The target is a GAF domain-containing protein, and the sequence used here may cover only one domain of it. The binding site spreads mainly over strands and loops, mixing acidic side chains with small nonpolar patches.

Target sequence: MTAPRTVTVPTLDHGPVVMTEPAWCAGHADEPTELRCDTGHTGTPHPLMYEGLELAYSVPVQDPFAPSGRRSVGVLVELGPLANRLTPAELDVLAGLLVDYAGTLRRLARQLSALHAGEAR

Starting minibinder sequence: MEEIREFLKETFNSDSEEMLKFLKDAVEEILEEVKKSNLSRRLKRSYIRGEASFVVFYFKKEFGVNPEQTKKLSKFLLKVLYEEFKKM

Computed backbone of the complex, before any changes:
Amino acid sequence: MTAPRTVTVPTLDHGPVVMTEPAWCAGHADEPTELRCDTGHTGTPHPLMYEGLELAYSVPVQDPFAPSGRRSVGVLVELGPLANRLTPAELDVLAGLLVDYAGTLRRLARQLSALHAGEAR
Amino acid sequence: MEEIREFLKETFNSDSEEMLKFLKDAVEEILEEVKKSNLSRRLKRSYIRGEASFVVFYFKKEFGVNPEQTKKLSKFLLKVLYEEFKKM
């Protein structure tokens, strides 16, 4: 049995605001003070690392006070560069990482669908 | 500047002015573009992360650094860039 968690976050234009703290939110420590419309939640990041490079970055996000499009929870996906000639072994390693990462994205998609179903209620 | 020079000594055992200039110019260029942008704060953070990943990619190509050094560079660049972004 759990009560909804809340958090109070300072804003530049509306003083402190109270938000529901989603279970997936990683917290607000070290966040700079922003405008209310830019204040929100960031979850646990899921990077794809290959040879020290960050080839992808996926993270749950939500900005409850934004104008539109960002008020519901979403997963922000960022892709990085790779332009290398690879040996067969290196290519096999990369392939394994990409297969694993696709699995991560599919799990995030299921989580997002569940969260959206909760929002519709 | 001194922060970048110290990082290069610690991570690459290097006092290369070429490496220093590369990173200094990149940081300045990214922050200038962020200042000019009309993106939301969240998208500015994403822009920074994306540009940092390209800087790391090109640095690795130019100077031939190993994966451990590459990872440390990525963390260092993001730290420097986000510290400056918080001030904007």

The 88-residue binder meets the site with helices 3 and 4. On helix 3, its Arg41, Arg42, Arg45 and Arg49 pair with target carboxylates, while its Phe54 and Phe57 rest on target Pro81. Helix 4 lies against target Glu51, Gly52, Leu53 and Pro32. All structures and binding effects described here are computed, not measured. Each mutant is compared with its parent, the best design up to that point.

## Mutant 1: L39E/S53N/K60V

In the binder, loop residue Leu39 has no lasting target contact. On helix 3, Ser53 grazes target Glu54, Gly80 and Pro81, and Lys60 lies against target Leu53. Computed binding is essentially unchanged, and the parent is kept. The new Asn53 hydrogen-bonds to target Glu54, while Val60 loses the Leu53 contact and Glu39 adds none. The gain and loss may cancel.

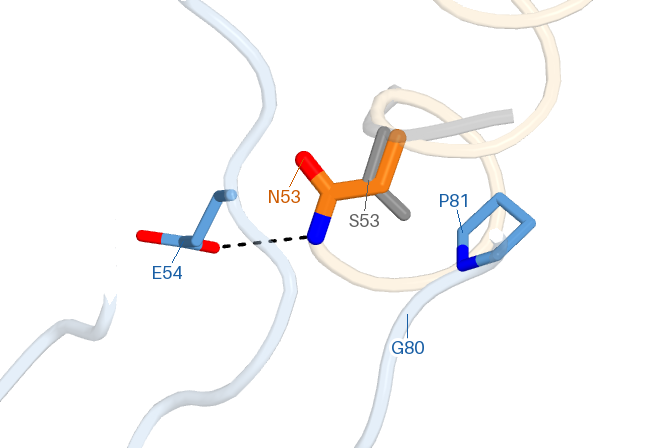
S53N beside target Glu54, Gly80 and Pro81, with the old side chain gray, the new one orange and target residues blue. In every panel, a dashed line is a polar contact in that particular model; some don't hold up in repeat predictions, and the text doesn't count them.

## Mutant 2: R42F/R49E/K86S

Binder Arg42 hydrogen-bonds to target Thr42 and the His41 backbone, contacts Val61 and forms a salt bridge with Asp63. Binder Arg49 pairs with target Glu54 and leans on Tyr57, and binder Lys86 touches target Pro32. The mutant is predicted to bind far more weakly. It cannot be placed reliably on the target. Removing both arginines and putting a negative charge near target Glu54 probably disrupts charge pairing, though no mutation is isolated.

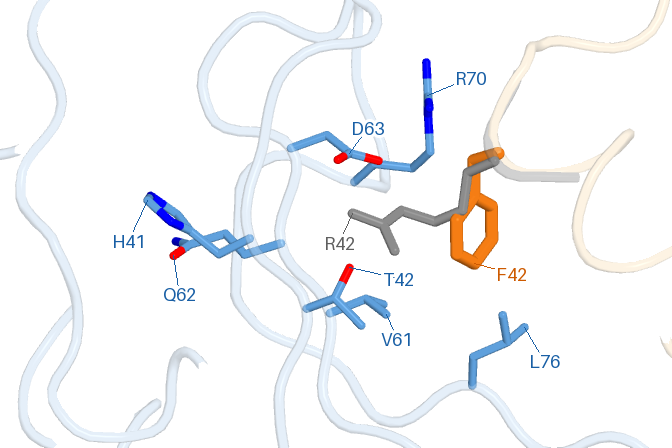
R42F laid onto the parent's pose, near target His41, Thr42, Val61 and Asp63.

## Mutant 3: K86A

Lys86, near the end of binder helix 4, rests against target Pro32. The prediction is about level with the parent, which stays. Alanine still contacts that proline, suggesting that the long, charged side chain contributes little here.

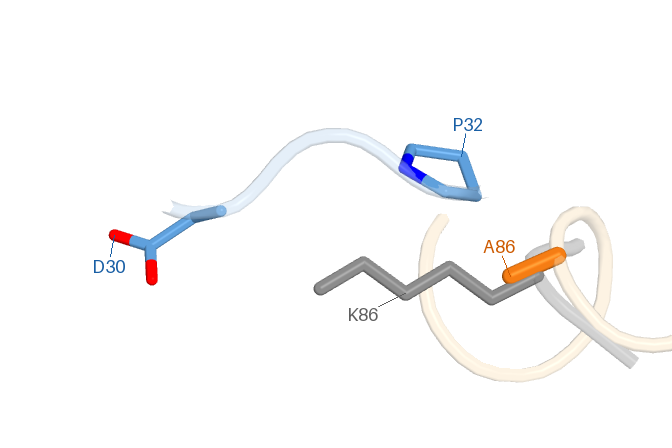
K86A near target Asp30 and Pro32.

## Mutant 4: F54L

Phe54 of binder helix 3 sits on target Pro81. Predicted binding hardly moves, and the mutation is not retained. Leucine keeps the contact, so an aliphatic side chain apparently serves about as well as a ring.

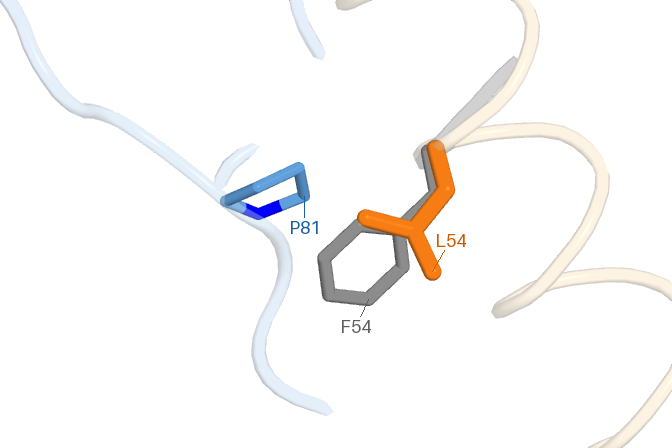
F54L beside target Pro81.

## Mutant 5: R42L/P67A/K71N

Binder Arg42 engages target His41, Thr42, Val61 and Asp63. On helix 4, Pro67 contacts target Glu51 and Lys71 brushes target Gly52. The calculation disfavors this mutant. Leu42 keeps only the contact with target Val61, and binder Arg45 loses its salt bridge to target Glu34. Ala67 still meets target Glu51, and Asn71 skims target Met49 and Gly52. The likeliest cause is that leucine cannot supply arginine's polar bonds.

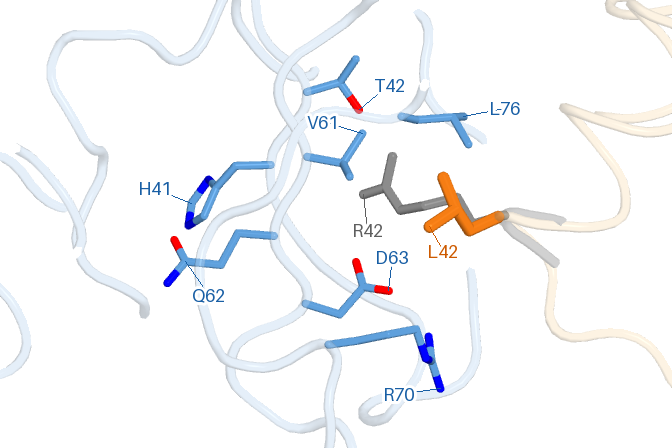
R42L among target His41, Thr42, Val61 and Asp63.

## Mutant 6: T70K

Thr70 on binder helix 4 lies against target Gly52 and Leu53. Computed binding goes down sharply. No dependable bound arrangement emerges, plausibly because the helix passes too close to the target to accommodate a long, charged side chain.

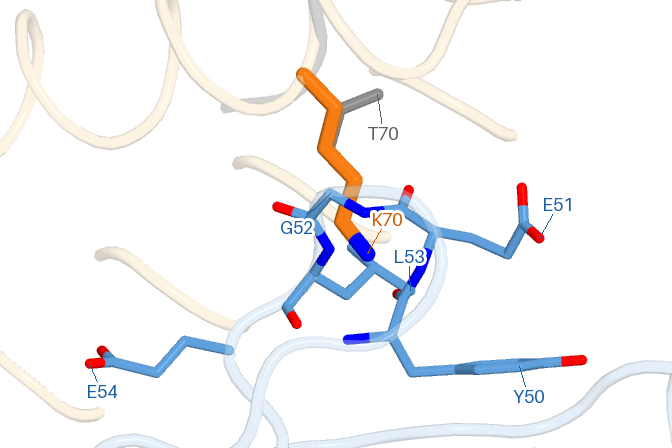
T70K laid onto the parent's pose, beside target Glu51, Gly52 and Leu53.

## Mutant 7: R41K/S46T/F54L/K71L

Binder Arg41 forms a salt bridge with target Glu34 and contacts Asp38, and binder Ser46 hydrogen-bonds to target Glu78. Phe54 rests on target Pro81, and Lys71 just reaches target Gly52. The mutant comes out far behind in the prediction. Its position on the target is uncertain. Since F54L is neutral alone, suspicion falls on the other mutations: lysine lacks arginine's broad hydrogen-bonding group, and threonine's extra methyl could crowd target Glu78.

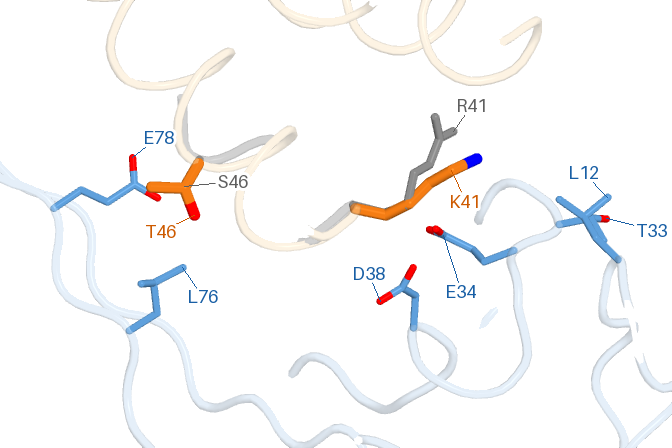
R41K/S46T with target Glu34, Asp38, Leu76 and Glu78.

## Mutant 8: S74G

Ser74 on binder helix 4 makes no persistent contact with the target. The mutant is predicted to bind more tightly and becomes the parent. Glycine makes none either, so the contacts do not explain the gain. A subtle change in how helix 4 settles is one possibility.

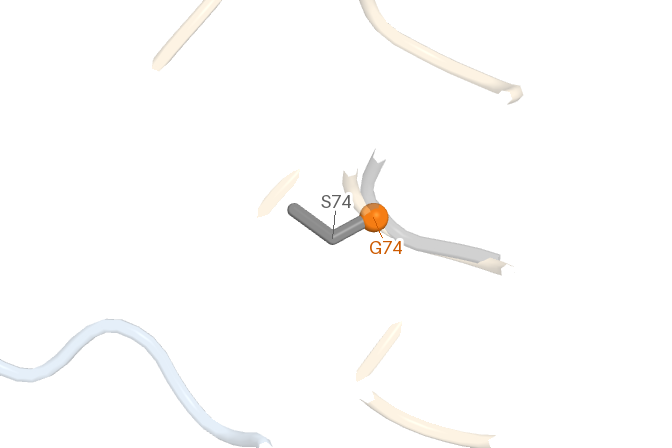
S74G, with no target residue close enough to be drawn.

## Mutant 9: S40G/R41Q/K71I/K86E

Binder loop residue Ser40 grazes target Asp38 and Arg70, and Arg41 pairs with target Glu34. In this parent, Lys71 brushes target Met49 and Gly52, while Lys86 contacts target Pro32 and hydrogen-bonds to the Asp30 backbone. The combination is predicted to impair binding severely. Gln41 replaces the salt bridge with a hydrogen bond, and Glu86 loses the backbone bond. Gly40 still skims target Asp38, and Ile71 settles on target Gly52. Lost positive charge near an acidic stretch of the target is a likely contributor.

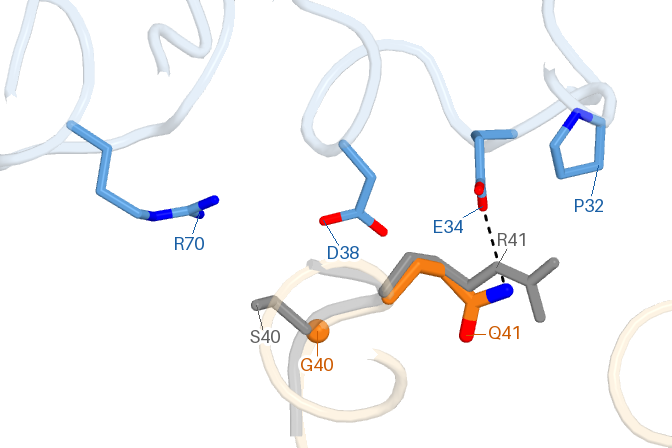
S40G/R41Q near target Pro32, Glu34, Asp38 and Arg70.

## Mutant 10: S40L/R41E/R42F

Binder Ser40 lightly touches target Asp38 and Arg70, Arg41 pairs with target Glu34, and Arg42 bonds to target His41, Thr42 and Asp63. The calculation strongly disfavors the mutant. Leu40 has no stable contact, Glu41 sits near the like charge of target Glu34, and Phe42 lies against target Arg70 without the former polar bonds. Binder Lys61 also loses its bond to the target Ala83 backbone. Repulsion and missing salt bridges probably act together.

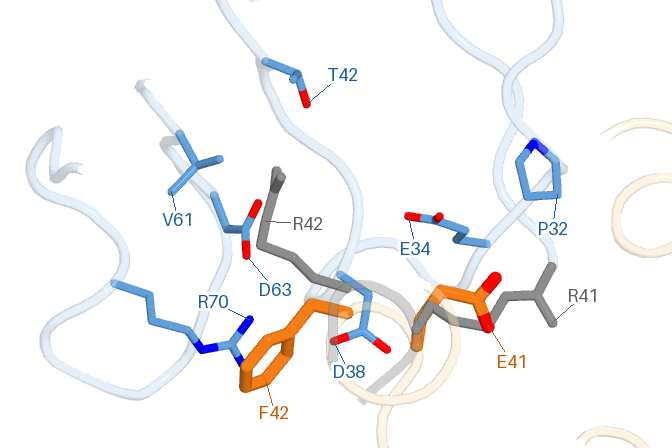
R41E/R42F with target Glu34, Asp38, Asp63 and Arg70.

## Mutant 11: S53N/F54Y/F57L/T70A

Binder Ser53 skims target Glu54 and Pro81, Phe54 rests on that proline, and Phe57 spans target Pro81, Leu82 and Ala83. Thr70 contacts target Gly52 and Leu53. Computed binding goes up, and all four mutations are carried forward.

Asn53 hydrogen-bonds to target Glu54 and joins Tyr54 and Leu57 against target Pro81, while Ala70 sits on target Gly52. Binder Lys61 gains contact with target Ala83, and binder Lys60 leaves target Leu53. The new hydrogen bond and smaller side chains at 57 and 70 may allow a closer fit. No mutation can be credited alone, and the same bond brings no net gain in mutant 1.

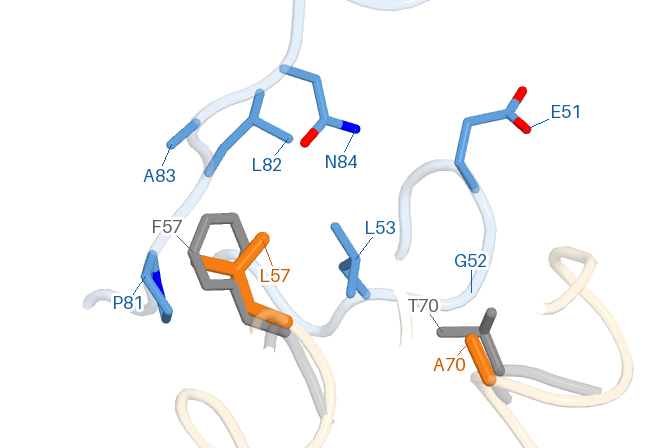
F57L/T70A with target Gly52, Leu53, Pro81, Leu82 and Ala83.

## Mutant 12: F12I/K71Y/K86A

Phe12 on binder helix 1 has no regular target contact. The Lys71 backbone now hydrogen-bonds to that of target Gly52, and Lys86 engages target Asp30 and Pro32. This mutant comes out ahead in the prediction and becomes the parent. Tyr71 lies against target Met49, Ala86 only grazes target Pro32, and Ile12 remains outside the interface. Binder Arg42 gains contact with target Leu76, and binder Lys60 bonds to the target Glu51 backbone. An aromatic ring against methionine is a plausible source of the gain, although K71Y is not tested alone.

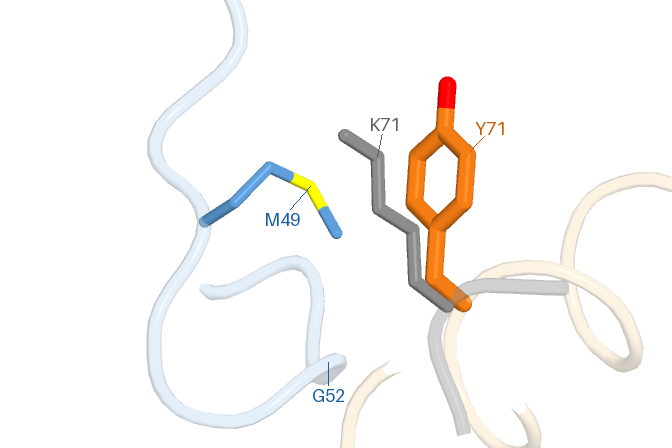
K71Y beside target Met49 and Gly52.

## Mutant 13: V56Y

Val56 on binder helix 3 makes glancing contact with target Gly52 and Leu53. The mutant is predicted to bind much more weakly. The calculation finds no convincing placement for it. The light contact probably marks a narrow gap with too little room for tyrosine.

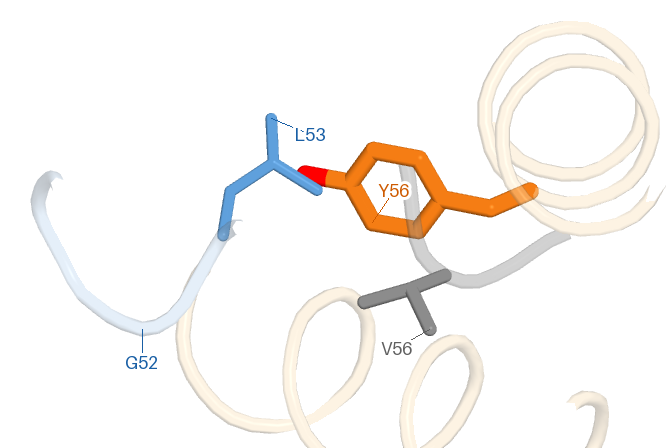
V56Y beside target Gly52 and Leu53.

## Mutant 14: R41E/N53H/Y54V/K60N

On binder helix 3, Arg41 pairs with target Glu34, Asn53 bonds to target Glu54, Tyr54 rests on target Pro81, and Lys60 bonds to the target Glu51 backbone. Computed binding falls steeply. The modelled complex is too uncertain to assign new contacts. Charge reversal at position 41 is a likely factor, as in mutant 10, but the other mutations also replace interface residues.

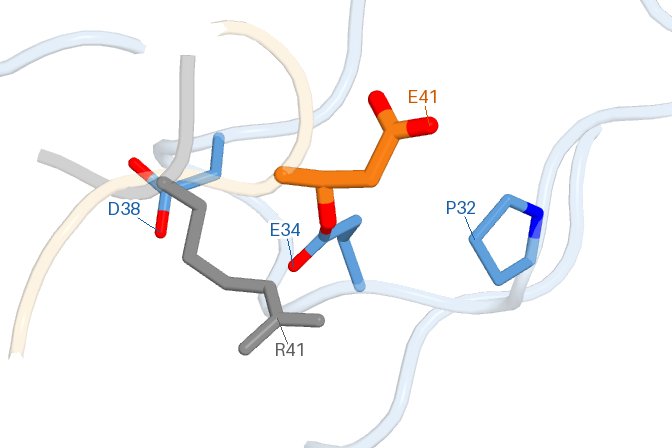
R41E near target Pro32, Glu34 and Asp38.

## Mutant 15: N53S/Y54F/Y58F/Y82W

Binder Asn53 bonds to target Glu54 and, like Tyr54, contacts target Pro81. Binder Tyr58 and Tyr82 have no sustained target contact. The mutant falls far behind its parent in the prediction. Ser53 loses the hydrogen bond and only brushes its former partners, while Phe54 stays on the proline. Phe58 and Trp82 add no contacts, and binder Val56 now rests on target Leu53. Losing Asn53 probably matters, but the contacts may not explain so large a drop, and changes within the binder could contribute.

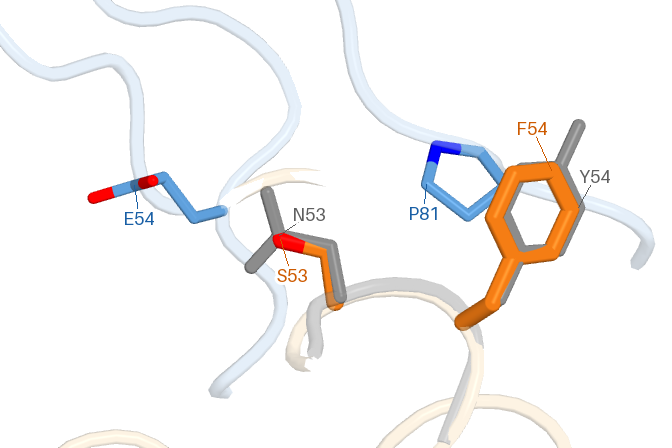
N53S/Y54F with target Glu54 and Pro81.

## Mutant 16: R41S/K61F/P67R/A70Y

Binder Arg41 engages target Glu34 and Asp38, and Lys61 bonds to the target Ala83 backbone. On helix 4, Pro67 and Ala70 sit against target Glu51 and Gly52, respectively. The mutant is heavily disfavored by the calculation. No trustworthy binding geometry results. Serine cannot form the salt bridge, and tyrosine at 70 may crowd the target as lysine appears to, though the individual effects cannot be separated.

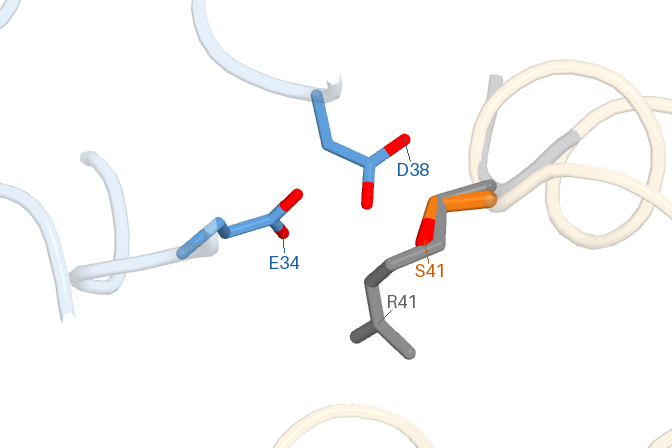
R41S laid onto the parent's pose, near target Glu34 and Asp38.

## Mutant 17: R45F

Arg45 on binder helix 3 forms a salt bridge with target Glu34. The mutation is predicted to impair binding, and the parent stays. Phenylalanine scarcely reaches that glutamate, and binder Arg49 also loses its salt bridge to target Glu54. Arg45 therefore seems both to supply a charge pair and to help position the next helical turn.

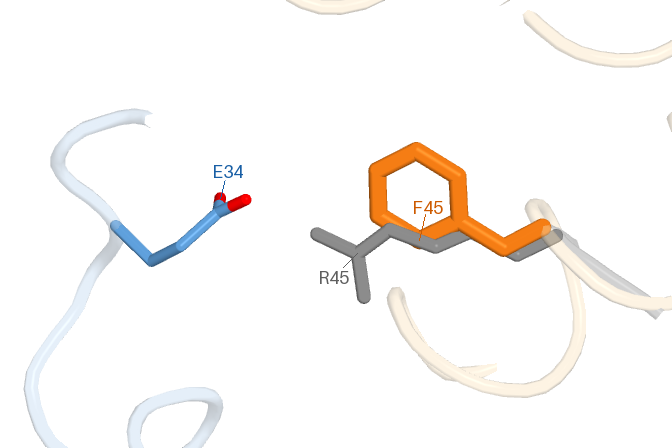
R45F beside target Glu34.

## The resulting design

The best design overall is mutant 12, which carries F12I/S53N/F54Y/F57L/T70A/K71Y/S74G/K86A. It is predicted to bind far more tightly than the starting design, and its interface is modelled with confidence.

Final sequence: MEEIREFLKETINSDSEEMLKFLKDAVEEILEEVKKSNLSRRLKRSYIRGEANYVVLYFKKEFGVNPEQAYKLGKFLLKVLYEEFAKM

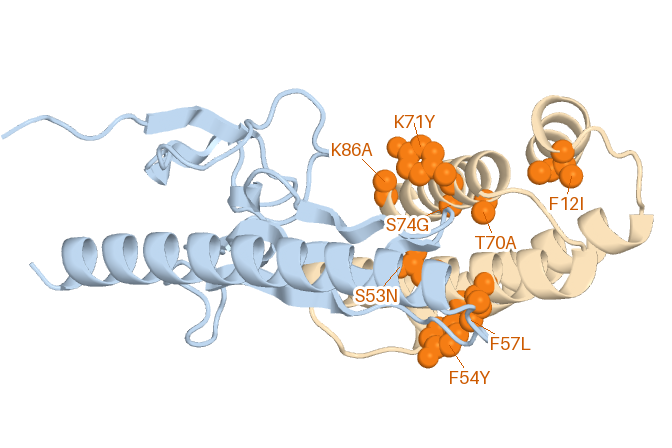
The whole final complex, with the target pale blue, the binder pale orange and side chains that differ from the start as orange spheres.

## What the target wants from a binder

The predictions favor a row of arginines on binder helix 3 facing the target's acidic residues. Arg41 and Arg45 pair with target Glu34, Arg42 with target Asp63, and Arg49 with target Glu54 and Glu78. Arg42 also hydrogen-bonds to target His41 and Thr42, as binder Ser46 does to target Glu78. Every mutant that replaces one of these arginines is disfavored, although only Arg45 is changed alone.

Further along the binder, the favored design uses asparagine at 53 to reach target Glu54, and aromatic or aliphatic side chains at 54 and 57 to cover target Pro81. Its Lys60 and Lys61 bond to the target backbone at Glu51 and Ala83. On helix 4, it has proline at 67 against target Glu51, a small residue at 70 against target Gly52, and tyrosine at 71 against target Met49. Most of these preferences rest on combined mutations. Glycine at 74 is favored on its own for reasons that remain unclear, while lysine at 86 appears dispensable.

The predictions argue against acidic residues opposite the target's carboxylates, hydrophobic replacements for the arginines, and large side chains at binder positions 56 and 70, where target Gly52 and Leu53 seem to leave little room.